Side-chain replacements in an antibody Fv modelled against a HicA family toxin

A phenylalanine on a strand of the target, flanked by a helix and a loop bearing a second phenylalanine, marked the site examined here. The target was a type II toxin-antitoxin system HicA family toxin from Bacillota. Every structure and binding effect was predicted by computer, and none was measured.

Target sequence: MTPKAMVRLLENNGFFIVDQRGSHCKLKNPFTGRQTIVPMQNRDLACGTERVILKQAGIKQVKEKGKTLC

Starting Fv: VH: QVQLVQSGAEVKKPGSSVKVSCKASGGFSPNSVIGWVRQAPGQGLEWVGSVIPSSGTANYARKFQGRVTITADKSSNIAYMELTSLRFEDTAVYYCARGFVRESPGGGPWEKYVLMVWGQGTTVTVSS VL: QSALTQPPSASGSPGQSVTISCTGTYNDIGKYDSVSWYQQHAGKVPKLMIFEKRYGRSGVPDRFSGSKSGNTASLTVSGLQAEDEADYYCSSYDSSLNALVFGGGTKLTVL

A model of the two together, with the target as the first chain:
């Protein structure tokens, strides 16, 4: 997914933007105390980067029928 | 992303009931809350109540206690607000909104509550 | 009457800063750092601008900021622009009432 789509996903899960420095966007969830950083690049996030962000956020990966989304 | 789509406008007589629906496209997040806020013509925002869809726990403003019921159906991703014994002063736009709460340890009062995504509103007019 | 007290109106000229106050009690604003600020343009749905001090959402300008001292929260709009003309509501959870409470709203006029 794009960096912007990841930020929207995080916001829909209770995360708020607390700092953005050039190529990085830091988000915190004041309800859980979790935080993560999204690289704001002009291409889709690498699969490993998406996994790290979702893990730090405490968000389980959504399964589509027959496969795991990255 | 997540959008809240509410049922259409209602015109009701005094003493009747109204049930407003709120569908969350993309479903309910774990530990999220659905709140209901109304706004009478020319007036401010007034909290009616809320429900935590995962547990079914609901809280109501004192002035509505006994005549409001707020529920969520996790299988359909629809929340409902039913208001009974309608009066002329219940004429308002009723918003649903999705947010998050932080509960106190041991089930005490909530510590934090925010409404993040708002539905389009449902106009309820109580008229004879 | 609302549980949180806001001035009914505020105004400023383009480029200036305006601060809107929201006064409650220990049991709502004072106890936890959880005040929210909502913007509502005429005929539109409310929009969350600030949660706590400066937690915002994508699409909310950096010129909106929040602060809190004791039982009073403040929303500051710097670099005031015409599109900032709207109603502004503060909100907090009141632990003694076990309820979400709103301020009465502040109509911000851009002169």
């Amino acid at each position: 997914m794009t960096p912007k789509a990841m930020v929207r996903l995080l916001e829909n899960n209770g995360f708020f933007i607390v700092d953005q420095r050039g190529s990085h966007c830091k988000l915190k969830n004041p309800f859980t105390g979790r935080q993560t950083i999204v690289p704001m690049q002009n291409r889709d996030l690498a699969c490993g980067t998406e996994r790290v962000i979702l893990k730090q956020a405490g968000i389980k990966q959504v399964k589509e029928k027959g496969k795991t989304l990255c | 992303q997540v959008q809240l789509v509410q049922s259409g406008a209602e015109v009701k007589k005094p003493g009747s009931s109204v049930k407003v629906s709120c569908k969350a496209s993309g479903g309910f997040s774990p530990n999220s809350v659905i709140g209901w806020v109304r706004q009478a013509p020319g007036q401010g925002l007034e909290w009616v109540g809320s429900v935590i869809p995962s547990s079914g726990t609901a809280n109501y403003a004192r002035k509505f206690q006994g005549r409001v019921t707020i529920t969520a159906d996790k299988s359909s991703n629809i929340a409902y607000m039913e208001l009974t014994s309608l009066r002329f002063e219940d004429t308002a736009v009723y918003y649903c909104a999705r947010g998050f709460v932080r509960e106190s340890p041991g089930g005490g009062p909530w510590e934090k509550y925010v409404l993040m995504v708002w539905g389009q509103g449902t106009t309820v007019t109580v008229s004879s | 009457q609302s549980a949180l007290t806001q001035p009914p109106s505020a105004s400023g000229s383009p480029g200036q800063s305006v601060t809107i106050s929201c006064t409650g009690t220990y049991n709502d604003i004072g106890k936890y750092d959880s005040v929210s600020w909502y913007q509502q343009h005429a005929g539109k749905v409310p929009k969350l601008m600030i949660f706590e001090k400066r937690y915002g959402r994508s699409g909310v300008p950096d010129r909106f900021s929040g602060s809190k001292s004791g039982n009073t929260a403040s929303l500051t709009v710097s670099g005031l622009q015409a599109e900032d003309e709207a109603d502004y509501y503060c909100s907090s959870y009141d632990s003694s009432l076990n309820a979400l409470v709103f301020g009465g709203g502040t109509k911000l006029t851009v002169l």

Numbering is sequential along each chain. Initially, heavy CDR-H3 lay against target F31, while light CDR-L2 and nearby framework covered target F16. Each mutant was compared with the current lead, at first the starting Fv.

Mutant 1. Heavy V114P was combined with light R57L. The valine had rested on target F31, and the arginine had grazed target E11 and I17. The predicted effect was negative. No reliable pose emerged, so contacts could not explain the result.

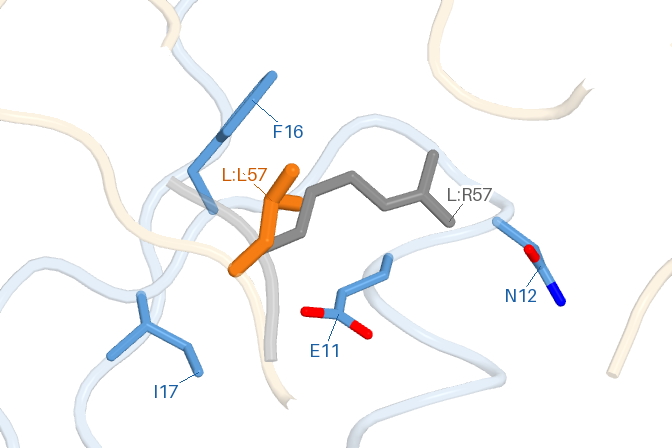
Light R57L near target E11, N12, F16 and I17, with the old side chain gray, the new one orange and target residues blue. The close-ups each come from a single predicted structure, whose polar contacts are dashed; the text follows the consensus of the predictions, so the two can differ.

Mutant 2. Heavy R102K accompanied light G56F. The arginine had touched target F31 and hydrogen-bonded to the target P30 backbone; the glycine had only brushed target F16 and I17. The predicted effect was positive, and this became the current lead. Heavy K102 kept only faint contact, but light F56 formed a backbone-to-backbone hydrogen bond with target I17, and light R57 settled against target E11. Phenylalanine, less flexible than glycine, may have steadied CDR-L2 beside the strand, although neither replacement was tested alone.

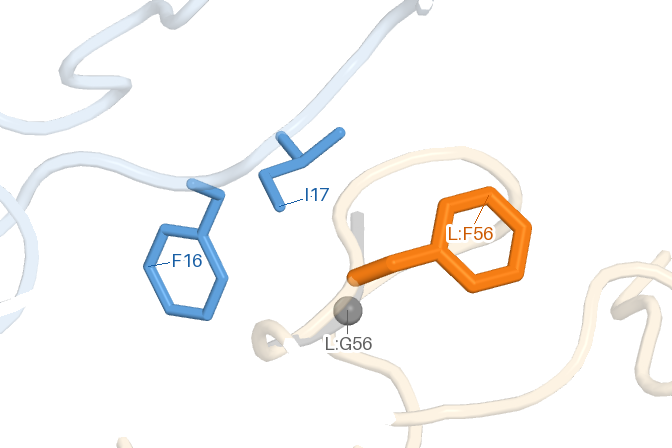
Light G56F beside target F16 and I17.

Mutant 3. Heavy K112Y was paired with light F56G. The lysine had lain against target P30 and F31, and the phenylalanine's backbone had bonded to target I17. A large negative effect was predicted. The complex could not be placed with confidence, leaving the cause open.

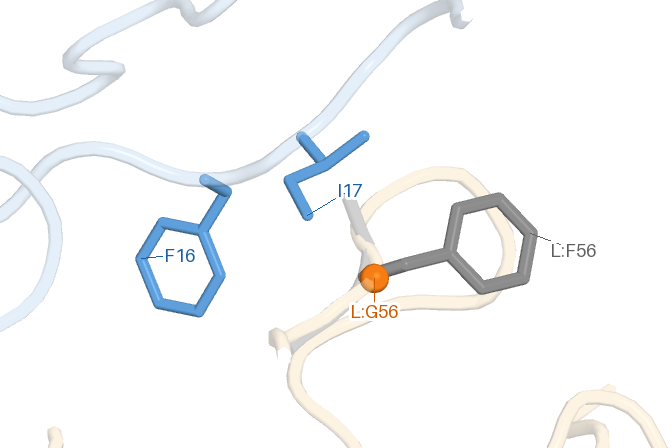
Light F56G with target F16 and I17.

Mutant 4. Light F51L and R54A replaced a framework ring touching target F16, P30 and F31 and an arginine skirting target I17 and V18. The predicted effect was neutral, and the current lead stayed. Light L51 kept target F16 and P30 but lost F31, light A54 remained peripheral, and light R57 gained a hydrogen bond to the target E11 backbone. A smaller hydrophobic residue apparently sufficed at light 51.

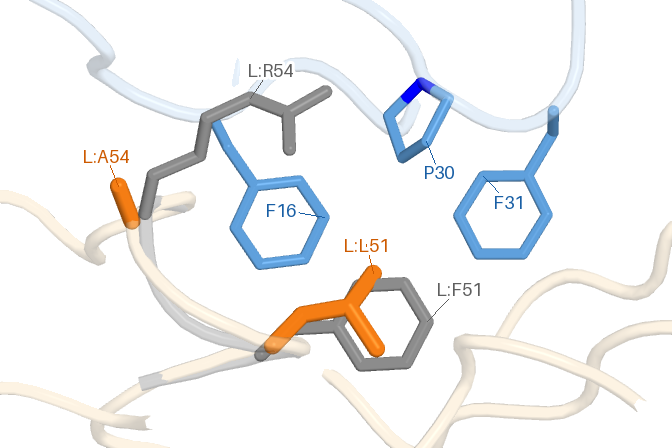
Light F51L and R54A near target F16, P30 and F31.

Mutant 5. Heavy V114P was joined by light S58G. The valine had contacted target F31; the serine had hydrogen-bonded to target E11 through both backbone and side chain. The predicted effect was strongly negative. Heavy P114 still reached target F31, but heavy K112 no longer did, and light G58 kept only the backbone bond. Losing the hydroxyl with nothing in its place, or distorting CDR-H3 with proline, may have been responsible.

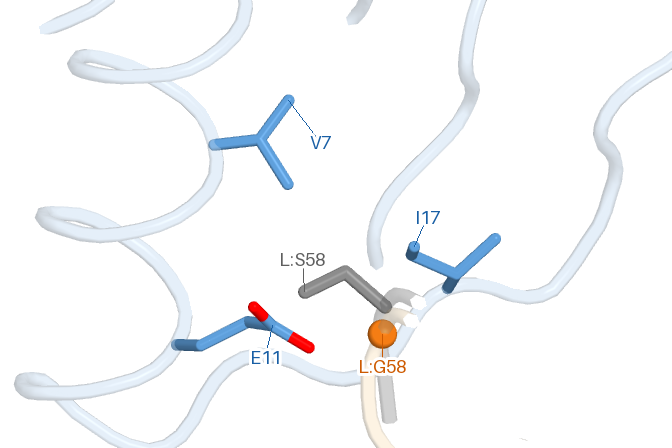
Light S58G with target V7, E11 and I17.

Mutant 6. Heavy K112T and light F56G altered the lysine on target P30 and F31 and the residue bonded to target I17. Together they had a large negative predicted effect. The shorter threonine reached only target F31, while light R57 gained target F16. Glycine preserved the backbone bond, suggesting that this bond alone did not account for the current lead's advantage.

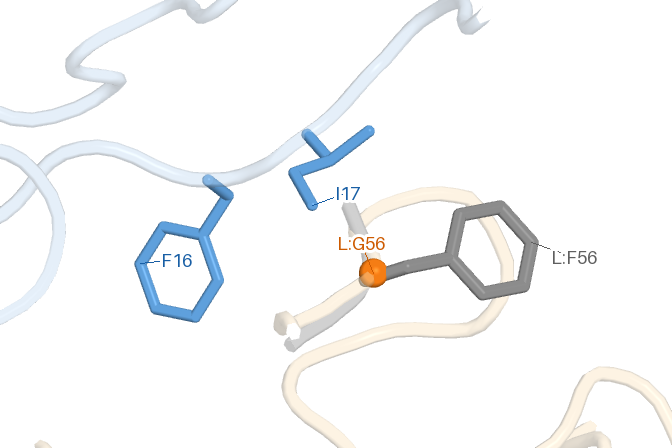
Light F56G alongside target F16 and I17.

Mutant 7. Heavy S29F, at a serine just within reach of target N12 and N13, came with light F56G, at the backbone link to target I17. The effect was predicted to be negative. The new ring rested on target N12, the backbone link survived, and light R57 gained target F16. The contacts offered no explanation, though glycine may have loosened CDR-L2.

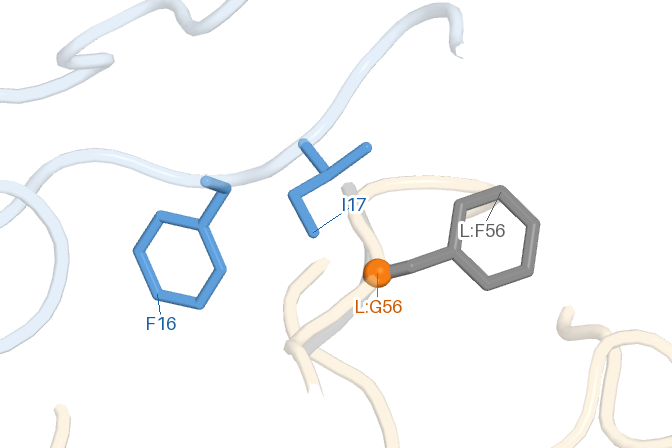
Light F56G next to target F16 and I17.

Mutant 8. Heavy F100H changed a ring spanning target N12, N13, G14 and F31, and light F56G again changed the partner of target I17. The prediction was strongly negative. No dependable pose was obtained. The more polar histidine may have suited target F31 poorly, but its effect could not be separated from the glycine's.

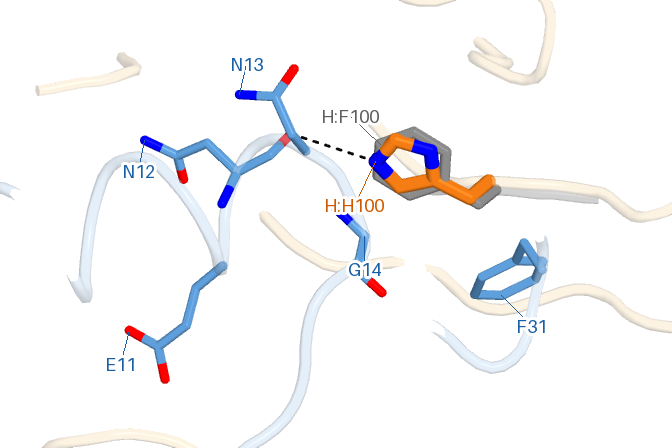
Heavy F100H among target E11, N12, N13, G14 and F31.

Mutant 9. Heavy M116T was combined with light S58R. The methionine had touched target G14 and F16, and the serine had bonded twice to target E11. A positive effect was predicted, and this mutant became the current lead. Heavy T116 retained target F16. Light R58 kept the backbone bond and stretched across target K4, V7 and I17, despite nearby positive charges on target K4 and R8. Light F56 now lay against target I17 and V18, and heavy S29 bonded to the target N12 backbone. Heavy R98 lost its bond to that backbone, heavy F100 left target N12, and light L48 left target F16. Broader packing by CDR-L2 plausibly outweighed these losses and the repulsion, though the threonine may also have contributed.

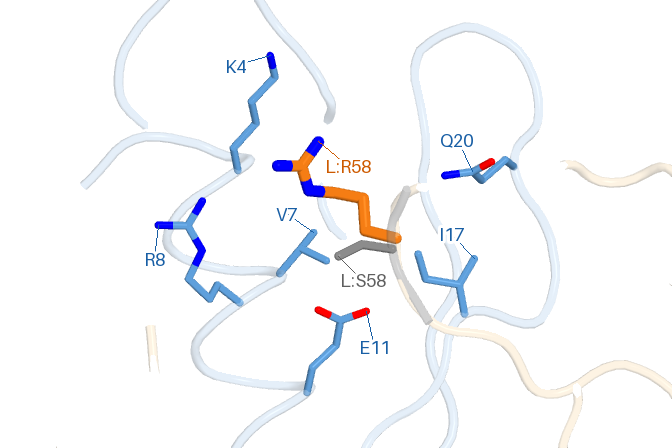
Light S58R with target K4, V7, R8, E11, I17 and Q20.

Mutant 10. Light F51Y and R54W changed the ring on target F16, P30 and F31 and the arginine at the fringe of target I17 and V18. The predicted effect was large and negative. Tyrosine kept the ring's contacts, and tryptophan reached target F16, V18 and P30. Heavy V114 and light L48 gained target F16, but heavy T116 lost it, light Y55 lost target K28, and the heavy S29 bond disappeared. The extra bulk may have displaced better-fitting neighbours.

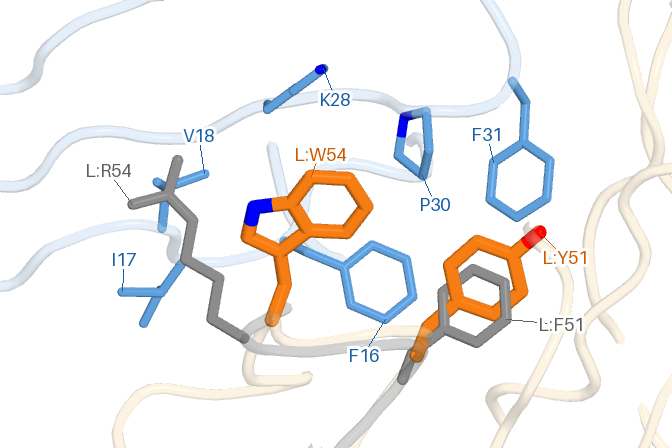
Light F51Y and R54W near target F16, V18, K28, P30 and F31.

Mutant 11. Heavy V101H replaced a valine hardly touching target F31, and light R57D an arginine lying on target E11 and F16. This pair had a strongly negative predicted effect. Histidine remained marginal, whereas aspartate put a negative charge beside target E11, a likely source of repulsion. Light F56 also lost its packing against target I17, and light R58 left target K4.

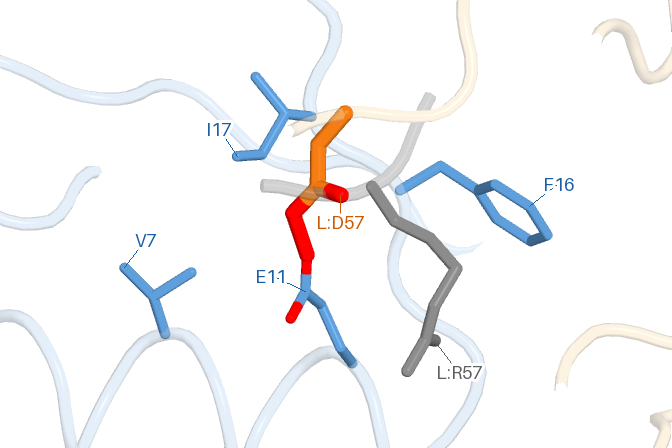
Light R57D with target V7, E11, F16 and I17.

Mutant 12. Heavy K112R, at the lysine touching target F31, accompanied light R58S, at the arginine covering target K4, V7 and I17. The predicted effect was negative. Heavy R112 shifted to target P30 and bonded to its backbone. Serine restored the second bond to target E11 but gave up the arginine's packing, and light F56 lost target V18. Coverage may have mattered more here than added hydrogen bonds.

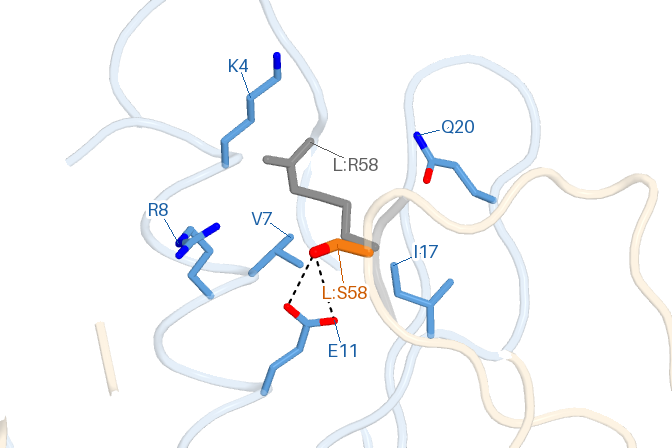
Light R58S near target K4, V7, R8, E11, I17 and Q20.

Mutant 13. Heavy R98N and light F56L replaced an arginine hydrogen-bonded to target N12 and a phenylalanine engaging target I17 and V18. A strongly negative effect was predicted. The pose was too uncertain to show which smaller residue was at fault.

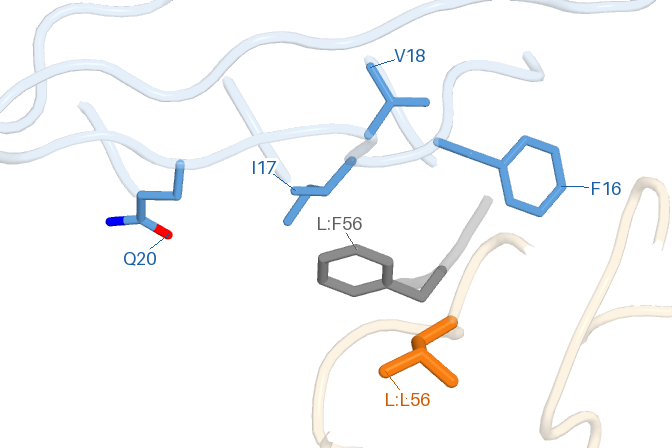
Light F56L beside target F16, I17, V18 and Q20.

Mutant 14. Light R54L and Y55Q changed the arginine near target I17 and V18 and a tyrosine covering target F16, V18, K28 and P30. Their predicted effect was negative. Leucine reached target V18 and P30, but glutamine only skimmed target F16 and I17, and light F56 lost its backbone bond and packing. The tyrosine had probably both covered the hydrophobic patch and positioned its neighbour.

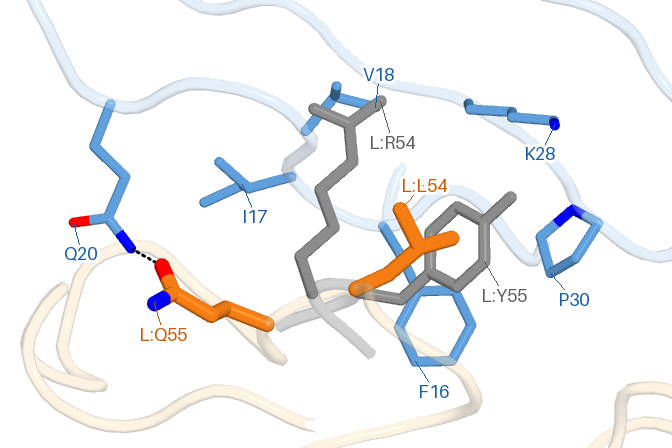
Light Y55Q and R54L with target F16, I17, V18, K28 and P30.

Mutant 15. Light Y55T and F56G removed both CDR-L2 rings, which had covered target F16, I17, V18, K28 and P30. The predicted effect was strongly negative. Threonine made no lasting contact, and glycine scarcely reached target I17. Heavy T116 left target F16, and light R57 left target E11. A new salt bridge from light R58 to target E11 apparently could not compensate.

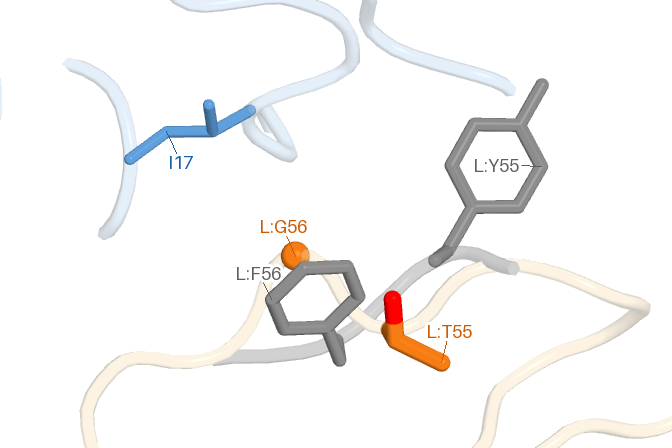
Light Y55T and F56G near target I17, with the old binder laid onto the new pose.

Mutant 16. Light F51W and R57W replaced the ring on target F16, P30 and F31 and the arginine on target E11 and F16. The outcome was a large negative predicted effect. Both tryptophans kept those partners, and light R58 formed a salt bridge with target E11. However, heavy V114 lost target F31, and light F56 stopped packing against target I17 and V18, consistent with crowding.

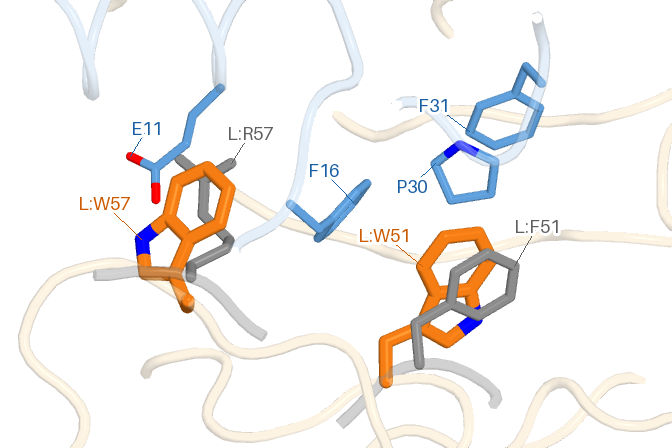
Light F51W and R57W with target E11, F16, P30 and F31.

Mutant 17. Heavy R98T and light Y55A shortened the arginine bonded to target N12 and the tyrosine on target F16, V18, K28 and P30. The prediction was again strongly negative. Threonine had no stable target contact, and alanine retained only target F16. Light R58 traded target K4 and V7 for a salt bridge with target E11. Both new side chains were probably too short.

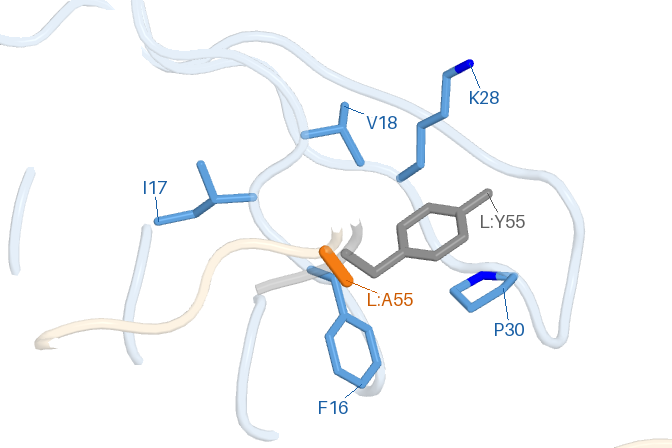
Light Y55A near target F16, I17, V18, K28 and P30.

Mutant 18. Light Y55M and F56G again replaced the two rings lying over target F16, I17, V18, K28 and P30. A large negative effect was predicted. Methionine kept the tyrosine's partners except target K28, while glycine kept the backbone bond but lost the packing on target I17 and V18. Flexible residues seemed poor substitutes for the aromatic pair.

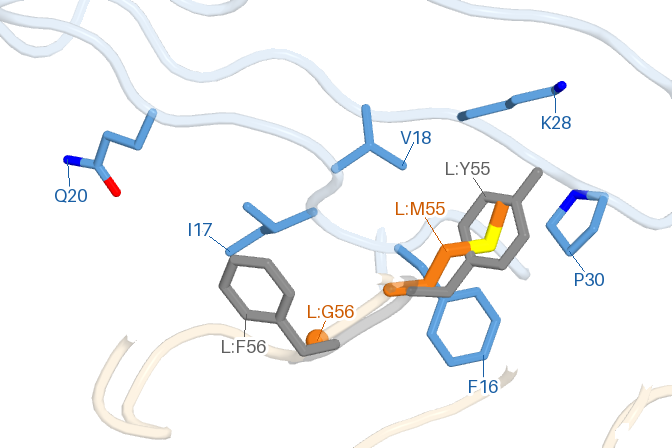
Light Y55M and F56G with target F16, I17, V18, Q20, K28 and P30.

Mutant 9 was the best design overall, carrying heavy R102K and M116T with light G56F and S58R. Its predicted binding was far better than that of the starting Fv, and its modelled interface was of moderate confidence.

Final Fv: VH: QVQLVQSGAEVKKPGSSVKVSCKASGGFSPNSVIGWVRQAPGQGLEWVGSVIPSSGTANYARKFQGRVTITADKSSNIAYMELTSLRFEDTAVYYCARGFVKESPGGGPWEKYVLTVWGQGTTVTVSS VL: QSALTQPPSASGSPGQSVTISCTGTYNDIGKYDSVSWYQQHAGKVPKLMIFEKRYFRRGVPDRFSGSKSGNTASLTVSGLQAEDEADYYCSSYDSSLNALVFGGGTKLTVL

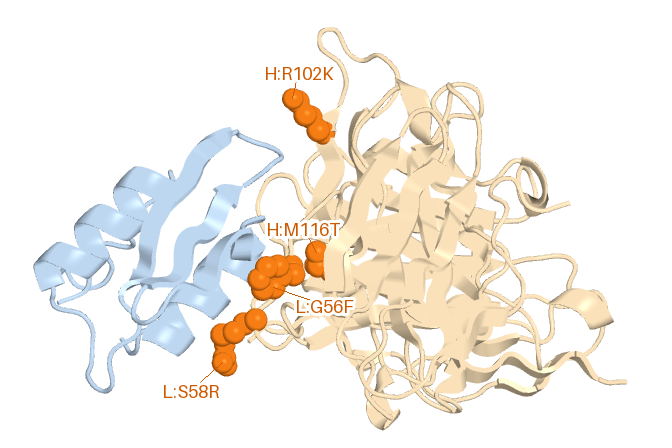
The final complex, with the target pale blue, the binder pale orange and side chains differing from the start as orange spheres.

Because replacements came in pairs, preferences at single positions remained inferences. The predictions favored aromatic residues at light 55 and 56 over target F16, I17, V18 and P30, with a backbone bond to target I17. They favored a medium-sized hydrophobic residue at light 51, arginine at light 57 beside target E11, and a long side chain at light 58 reaching target V7 and I17. On the heavy chain, they favored retaining F100, K112 and V114 around target F31, and R98 at target N12. They disfavored glycine at light 56 or 58, proline at heavy 114, a negative charge beside target E11, and bulkier rings crowding target F16.